# Residue replacements in a minibinder against gamma-glutamylcyclotransferase

Target, gamma-glutamylcyclotransferase from Hyphomicrobiales: MNYFAYANLMDIDLIHGVAPSAKALSIACLRDYELSFGTTTDGAYNGARLAPVKGAETWGVHYELSESDMAAMDRSAGTDKGHWAHKSIVLHTAAGEVVASTTYDMPNPSAPAGAPAHYVEPLLKGARANKLPPAYIAKLETLLKGA

Starting binder, 81 residues: MVENRYAVVAKDEKGEEILFYGNAGEDDISEEEVKEKAKKFAKLIAKYYGLKDKEFRIIYEENEEKLEEAIKNIKEVRLGQ

Modelled complex:
């Protein structure tokens, strides 16, 4: 199965603890979305989400992983409780390919939020290790400042 | 088959919360190696959450059924993207 990570799961060490079959295929761009943070519908958690913003770009890591590992990730994402949900997306890979894939997004966030502190290190580590565009990494550093 | 073999649990005065589940993978590795993978994952999560040794624990079990029994009373699960 294909999965696009744009937040903490860009950290290969983190994703391998949850989904040991995960293999990075490429870096990719999701157009017209901006990485943001929000509060889940039930108000219980703050986490990463995709804000629709025309002309914005979200960069991340496109993984291949097993169906059973995706089910394990769903469990931690609370998909049965509506905390995060599967989102069908179209990616533009670094090689210029246009591919259909899946990610997590927060449905109906109840409030905007700042980045939780536990996102800072894995997000930057993942972005740097995967060599996301330098201008995008600089945006992440600004976004995560004061987390 | 890949199974959830461990859970990283944060704890405070209000109770316990599962932060992440973890899998050992499909490899034929020893139980000692699974426990070492679990310890490394728990330390990584604790580092990212700023947790000291007394503020987290790892629950490791032989299989998914036993893990589910061990965690059945811990209600919160959190995975951010």
């Amino acid at each position: 199965m294909n999965y696009f990570a744009y937040a903490n799961l860009m950290d290969i060490d983190l994703i391998h603890g949850v989904a040991p079959s995960a293999k990075a295929l490429s870096i990719a761009c999701l157009r017209d979305y901006e990485l943001s943070f929000g509060t889940t519908t039930d108000g219980a958690y703050n986490g990463a989400r995709l804000a629709p913003v025309k002309g914005a770009e979200t960069w991340g890591v496109h993984y291949e992983l097993s169906e059973s590992d995706m089910a394990a990730m769903d469990r931690s994402a609370g998909t049965d409780k509506g905390h995060w949900a599967h989102k069908s997306i179209v990616l533009h890979t670094a090689a210029g390919e246009v591919v259909a894939s899946t990610t997590y997004d927060m449905p109906n966030p109840s409030a905007p939020a700042g980045a939780p502190a536990h996102y800072v290190e894995p997000l930057l580590k993942g972005a740097r290790a995967n060599k996301l565009p330098p201008a995008y990494i600089a945006k992440l550093e600004t976004l995560l400042k004061g987390a | 088959m890949v199974e959830n073999r461990y859970a990283v649990v944060a704890k405070d005065e209000k109770g316990e919360e599962i932060l992440f589940y973890g899998n050992a993978g499909e490899d034929d590795i020893s139980e000692e190696e699974v426990k070492e993978k679990a310890k490394k994952f728990a330390k990584l999560i604790a580092k990212y959450y700023g947790l000291k040794d007394k503020e987290f624990r790892i629950i490791y079990e032989e299989n998914e059924e036993k893990l589910e029994e061990a965690i059945k009373n811990i209600k919160e699960v959190r995975l951010g993207q």

In the starting model, the binder's first helix lay against target Asp11, Asp13, Leu14 and Gly17 and the target helix spanning His118 to Lys125. Its second strand met target Val18 and Arg75, and its C-terminal tail reached target Tyr45, Ser76 and Tyr104.

Every structure and outcome here reflects a computational prediction, not a laboratory measurement. Each step was made from, and compared with, the best design so far, called the parent sequence.

## Val2→Thr, Phe41→Leu and Tyr48→Leu

When introduced into the binder, these replacements were predicted to impair binding severely. In the parent's first helix, Phe41 had rested against target Leu14 and Gly17, and Tyr48 had hydrogen-bonded to target Asp11 and Lys125; loop residue Val2 was peripheral. The variant could not be placed reliably. Leucine has neither ring nor hydroxyl, which made the helix replacements the likelier causes.

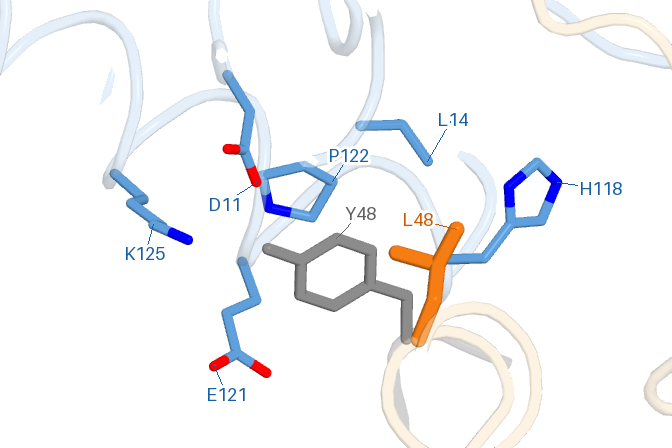
Tyr48→Leu, with the old side chain gray, the new one orange, and target residues, including Asp11 and Lys125, blue. Each close-up shows one of several predicted models, with close polar atoms joined by dashes; the text counts only contacts that most of the models share.

## Leu79→Ala

Predicted affinity after Leu79→Ala was essentially unchanged. This tail leucine had contacted target Ser76 and Ala77, with a backbone hydrogen bond to Ser76. The smaller alanine made no lasting contact, suggesting that these interactions were dispensable. The parent sequence was kept.

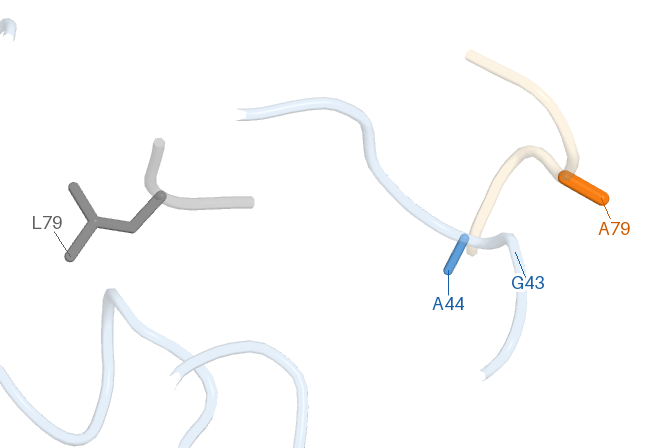
Leu79→Ala near target Gly43 and Ala44, with the parent superimposed on the new pose.

## Tyr6→Ile, Tyr21→Lys and Tyr48→Ile

Given these replacements, the binder was expected to bind far worse. Ile48 contacted target Leu14, His118 and Pro122 but could not hydrogen-bond to Asp11 or Lys125. On the second strand, Lys21 lost tyrosine's hold on target Arg75, possibly through charge repulsion, while first-strand position 6 lost only a marginal contact. Binder Tyr49 also lost its hydrogen bond to target His118. No single cause was isolated.

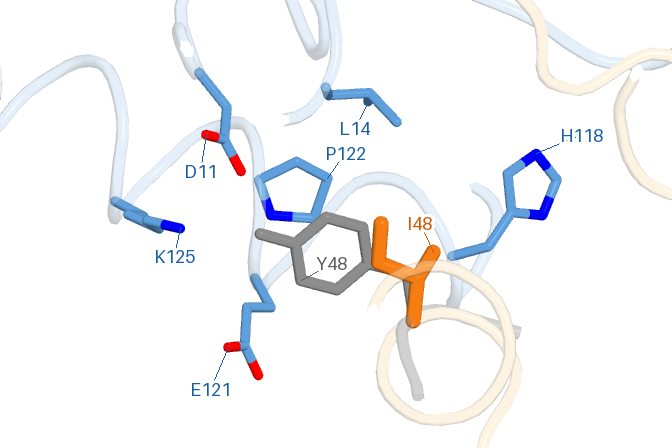
Tyr48→Ile among target Asp11, Leu14, His118, Pro122 and Lys125.

## Tyr21→Phe

Tyr21→Phe was predicted to leave complex formation largely unaffected. Phenylalanine lost the hydrogen bond to target Arg75 but still lay against that residue, and its backbone bonded to target Ser76. The ring, a good partner for arginine's flat cationic group, apparently sufficed without the hydroxyl. The replacement was not adopted.

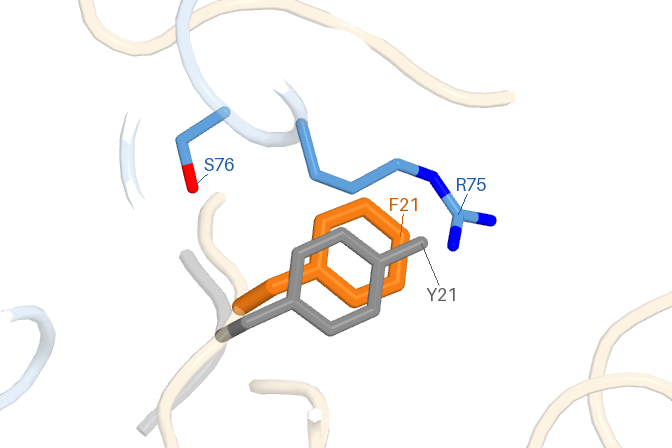
Tyr21→Phe beside target Arg75 and Ser76.

## Gly80→Leu

The Gly80→Leu variant was modelled as neither a better nor a worse binder than the parent sequence. This tail position exchanged a backbone hydrogen bond to target Asn8 for contact with His118, and binder Leu79 lost its bond to target Ser76. The tail seemed able to rearrange around added bulk.

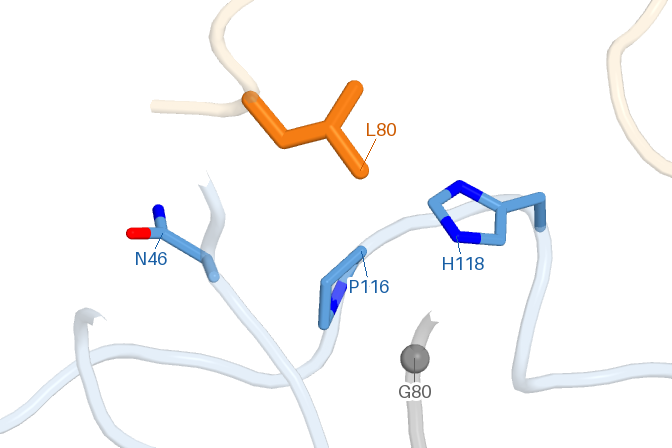
Gly80→Leu near target Asn46, Pro116 and His118, with the parent superimposed on the new pose.

## Tyr21→Arg, Tyr48→Asp and Arg78→Met

Introduced together, these replacements greatly impaired predicted binding. No dependable arrangement of the complex emerged, so only the parent's contacts offered clues. Arg21 would have faced target Arg75, and Asp48 target Asp11 and Glu121, in each case substituting a like charge for a ring. The effect of altering tail residue Arg78, beside target Tyr45, could not be separated.

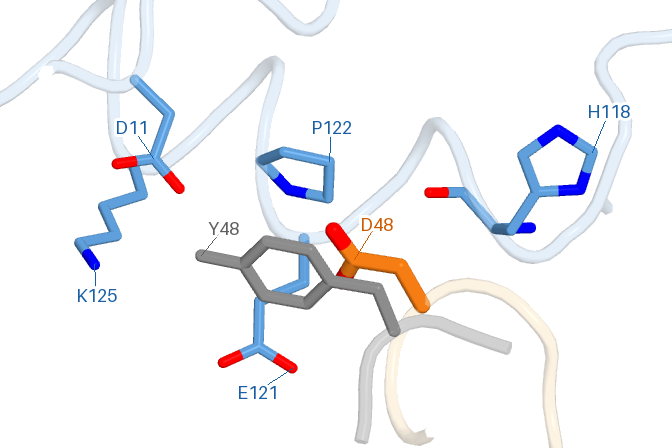
Tyr48→Asp, overlaid on the parent's pose, near target Asp11, Glu121 and Lys125.

## Asn4→Glu, Gly25→Leu and Tyr48→Lys

Computed affinity after these replacements was sharply reduced, and the binder's position became uncertain. Loop residues Asn4 and Gly25 had only grazed the target, which cast suspicion on position 48. Lysine might have complemented target Asp11 and Glu121, but its flexible chain probably could not substitute for a ring resting against target Pro122.

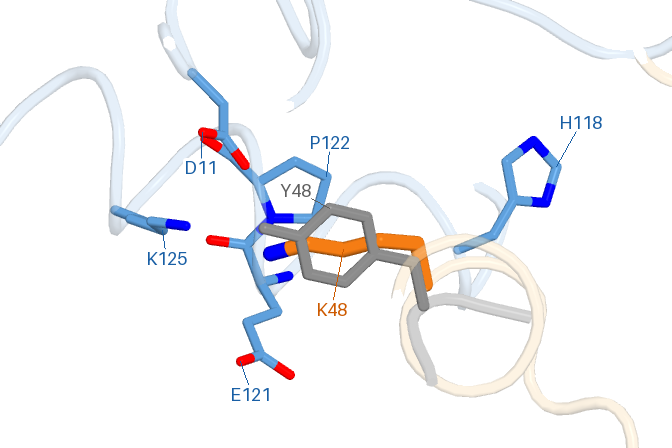
Tyr48→Lys, overlaid on the parent's pose, near target Asp11, Glu121 and Pro122.

## Leu79→Val

With Leu79→Val, the binder was expected to bind much as before. Valine kept the tail against target Ser76 and Ala77 and reached Trp84, although the backbone bond to Ser76 disappeared. As with alanine, a shorter hydrophobic side chain appeared adequate.

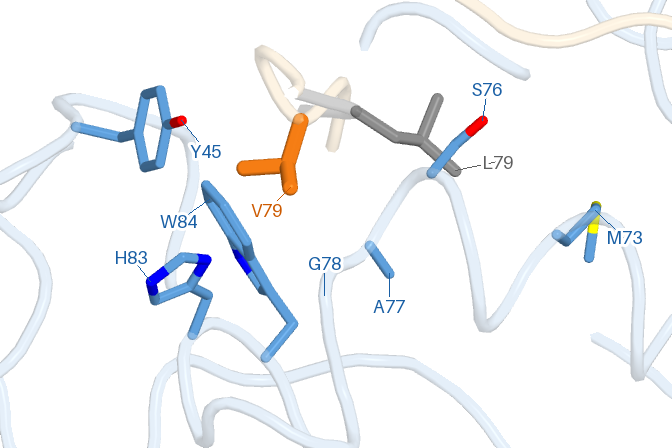
Leu79→Val beside target Ser76, Ala77 and Trp84.

## Gln81→Ala

Gln81→Ala left predicted complex formation about the same. The terminal alanine stayed against target Tyr6 and Tyr104 and bonded to Tyr3 through its backbone, so glutamine's amide seemed unnecessary. Elsewhere, binder Asn4 and Glu76 gained polar contacts with target Arg75 and Lys81, respectively, perhaps offsetting hydrogen bonds lost by binder Asn23 and Leu79.

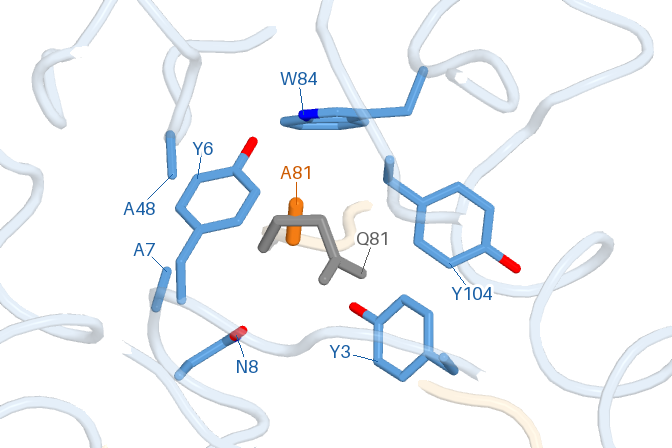
Gln81→Ala among target Tyr3, Tyr6 and Tyr104.

## Gly25→Pro, Phe41→Asp and Tyr49→Arg

In the prediction, this variant looked like a far worse binder than the parent sequence. It yielded no trustworthy bound structure. Within the first helix, Asp41 would have brought a charge against nonpolar target Leu14, and Arg49 replaced a ring whose hydroxyl had bonded to target His118. Proline could also have strained the loop near target Pro20.

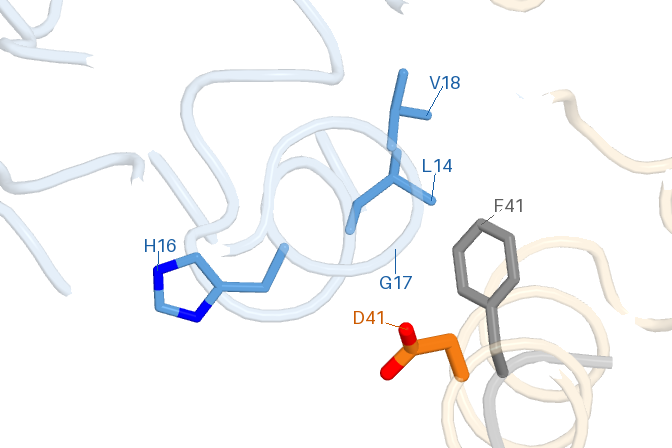
Phe41→Asp facing target Leu14, Gly17 and Val18.

## Gly80→Asn

When introduced into the tail, Gly80→Asn had no appreciable effect on predicted binding. Its backbone bonded to target Ser76 instead of Asn8, taking over the partner of binder Leu79, while binder Phe20 gained contact with that serine. The exchange appeared roughly even, and the starting design remained the parent sequence.

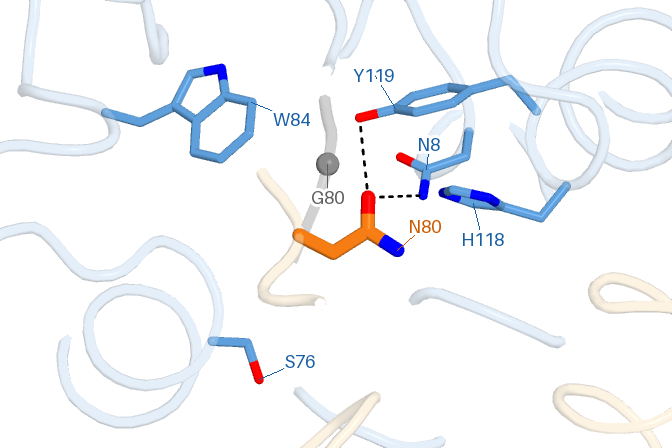
Gly80→Asn near target Asn8 and Ser76.

## Asn4→Met, Tyr48→His and Gln81→Trp

Modelled affinity after these replacements was reduced. His48 retained contact with target Glu121 and Pro122 but lacked the hydrogen bonds to Asp11 and Lys125. Terminal Trp81 settled against target Leu9, Val18, Met73 and Tyr104, and loop residue Met4 made no persistent contact. The decline was milder than in earlier steps replacing Tyr48, perhaps because histidine preserved a ring or because tryptophan compensated.

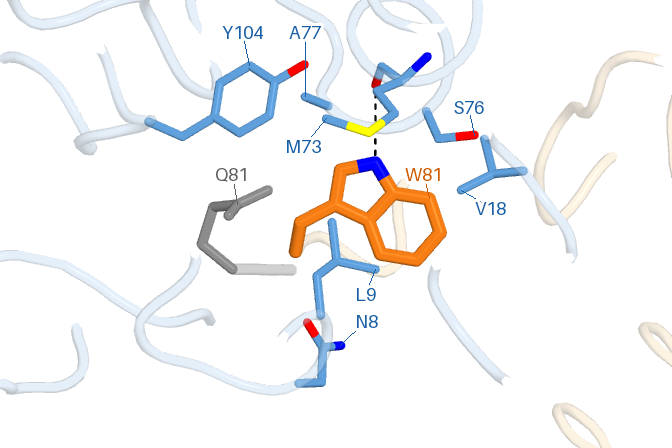
Gln81→Trp among target Leu9, Val18, Met73 and Tyr104.

## Tyr21→Lys, Ile45→Asn and Lys47→Arg

A binder given these replacements was predicted to bind much more weakly, and its placement was unresolved. In the first helix, polar Asn45 replaced a hydrophobic partner of target Leu14, whereas Arg47 could in principle have preserved the salt bridge to target Glu121. Lys21 again removed the ring beside target Arg75. Positions 21 and 45 were therefore the more plausible causes.

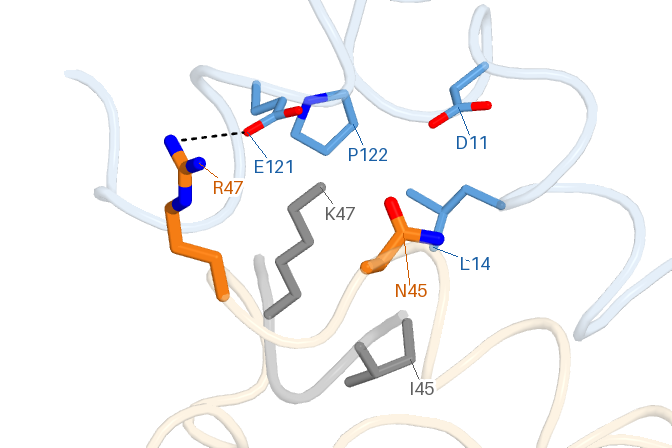
Lys47→Arg and Ile45→Asn near target Leu14 and Glu121.

## Tyr49→Asn, Val77→Phe and Arg78→Gln

These replacements were computed to leave complex formation nearly unaffected. Helix residue Asn49 still touched target His118, but without a hydrogen bond. In the tail, Phe77 turned glancing contacts into packing against target Tyr45 and His118, and Gln78 added target His83 and Trp84. Either the lost bond mattered little or the tail made up for it.

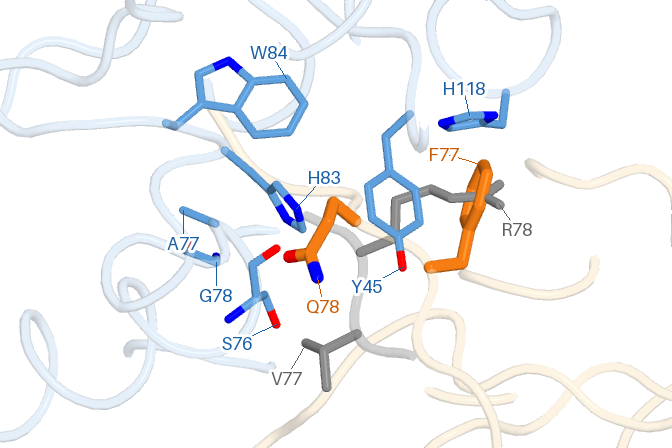
Arg78→Gln and Val77→Phe near target Tyr45, His83, Trp84 and His118.

## Arg78→Tyr

The Arg78→Tyr variant looked comparable to the parent sequence in predicted binding. Tyrosine lay against target Tyr45 as arginine had, suggesting that this tail contact did not depend on positive charge. The replacement was not carried forward.

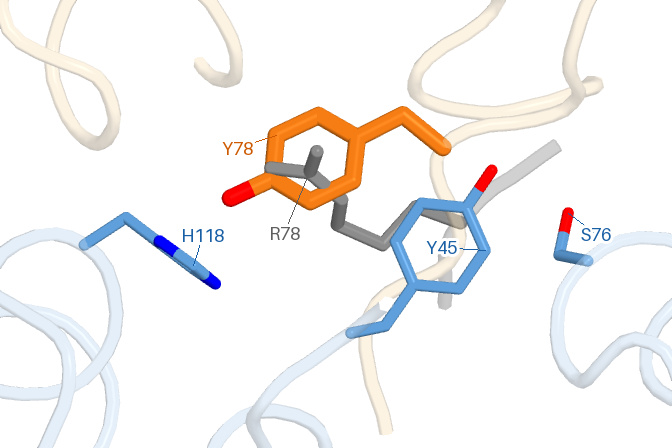
Arg78→Tyr beside target Tyr45.

## Lys54→Tyr, Asn63→Asp and Ile71→Val

When introduced into the binder, these replacements greatly improved predicted binding, and all three entered the parent sequence. Loop positions 54 and 63 had no stable target contact before or after, and second-helix Val71 lost isoleucine's slight contact with target Arg75.

Elsewhere, binder Glu3 met target Ser68 and binder Asn23 met target Val18. However, binder Phe20 left target Leu14 and Val18, and binder Arg5 approached the like-charged target Arg75. These contacts did not explain the gain; an indirect effect on the binder's fold was possible.

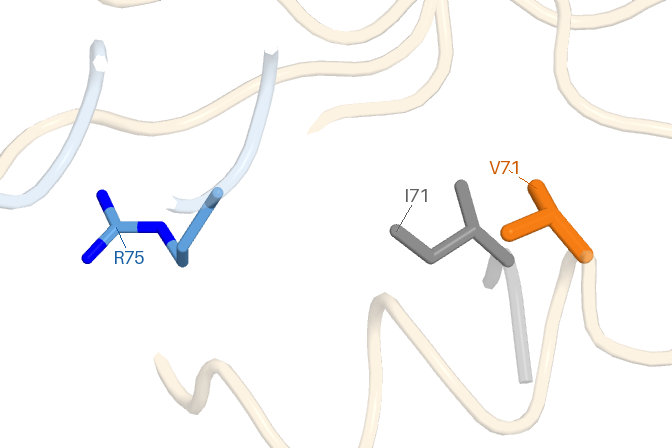
Ile71→Val near target Arg75.

## Arg78→Asp

Expected affinity after Arg78→Asp was about that of the new parent sequence, which was retained. There, Arg78 contacted target Tyr45, Gly78 and Trp84 and hydrogen-bonded to His83. Aspartate kept the Tyr45 and His83 interactions and added target Ala77, which may explain why charge reversal was tolerated.

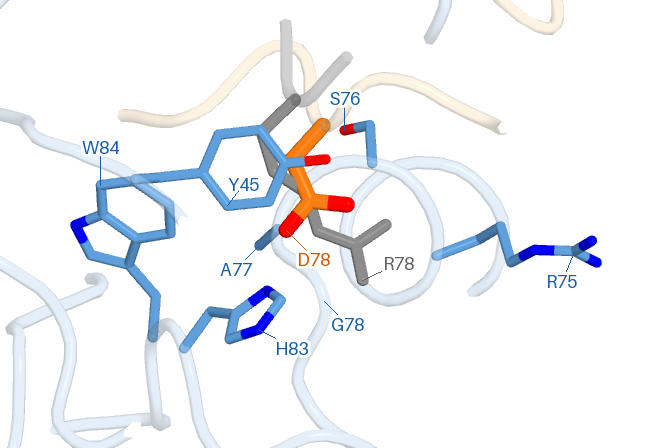
Arg78→Asp among target Tyr45, Ala77, His83 and Trp84.

## Phe56→Tyr

Given Phe56→Tyr, the binder was predicted to bind better, and the variant became the parent sequence. Neither residue at this third-strand position held a target contact, so the added hydroxyl presumably acted indirectly. Binder Glu61 gained a salt bridge to target Arg75, binder Phe41 reached target Val18, and binder Leu79 formed a backbone bond with target Ala77. Some contacts lapsed, including that of binder Glu3 with target Ser68.

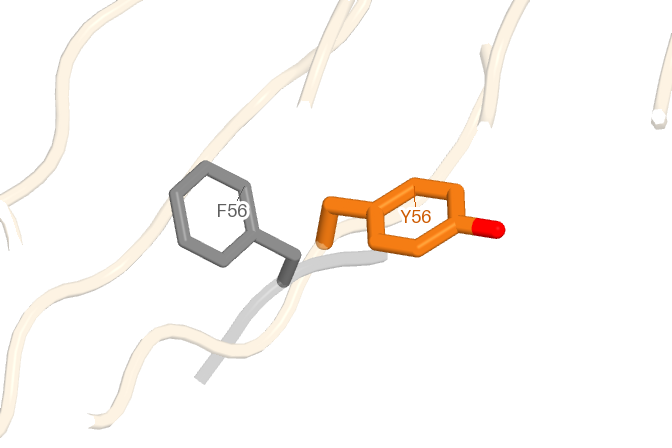
Phe56→Tyr, with no target residue near enough to be shown.

## Gly25→Phe, Phe41→His and Arg78→Glu

These replacements were predicted to strongly disfavor complex formation and were discarded. His41 kept contact with target Gly17 but lost Val18. Loop residue Phe25 only skimmed target Pro20, and Glu78 lost target Ala77 and Gly78 while retaining Tyr45, His83 and Trp84. Because aspartate had been tolerated at binder position 78, the more polar ring at 41 was the leading suspect, although the contact changes were small for so large a decline.

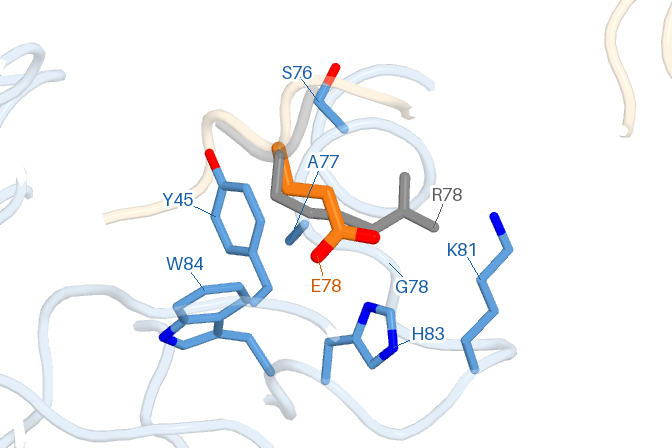
Arg78→Glu among target Tyr45, His83 and Trp84.

## Final design: Lys54→Tyr, Phe56→Tyr, Asn63→Asp and Ile71→Val

The best design carried these four replacements and was predicted to bind far better than the starting binder, with a confidently modelled interface.

Final sequence: MVENRYAVVAKDEKGEEILFYGNAGEDDISEEEVKEKAKKFAKLIAKYYGLKDYEYRIIYEEDEEKLEEAVKNIKEVRLGQ

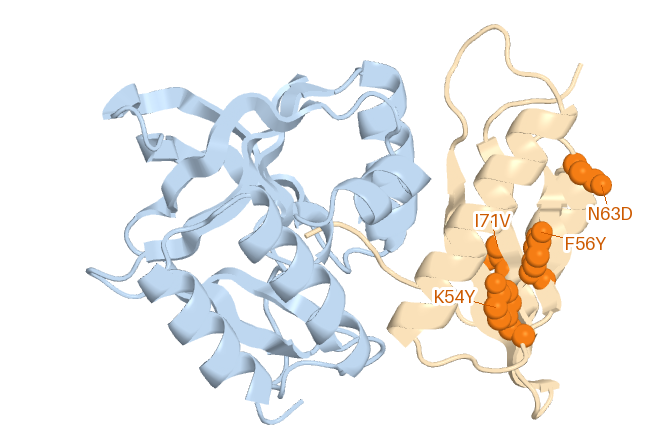
The final complex, with the target pale blue, the binder pale orange and the replaced side chains as orange spheres.

## What the predictions favored

The predictions favored a first helix with tyrosine at 48, its ring against target Leu14 and Pro122 and its hydroxyl bonding to Asp11 and Lys125, and phenylalanine at 41, covering target Gly17 and Val18. Every variant altering either fared worse, although neither was replaced alone. Nearby, binder Leu44 covered target Leu14, and binder Lys47 paired with target Glu121.

Target Arg75 was met by an aromatic ring at binder position 21, where tyrosine or phenylalanine served, and by acidic Glu61. Binder Asn23 hydrogen-bonded to the target backbone at Gly17 and Val18. The tail, despite extensive contacts, tolerated varied side chains at positions 78 to 81, and the gains came from positions with little or no target contact.

The predictions thus favored preserving the aromatic anchors while varying the scaffold behind them. On the evidence of combined replacements, the changes to avoid were losing Tyr48, placing smaller or polar residues at 41, making position 45 polar, and putting positive charge at 21, opposite target Arg75.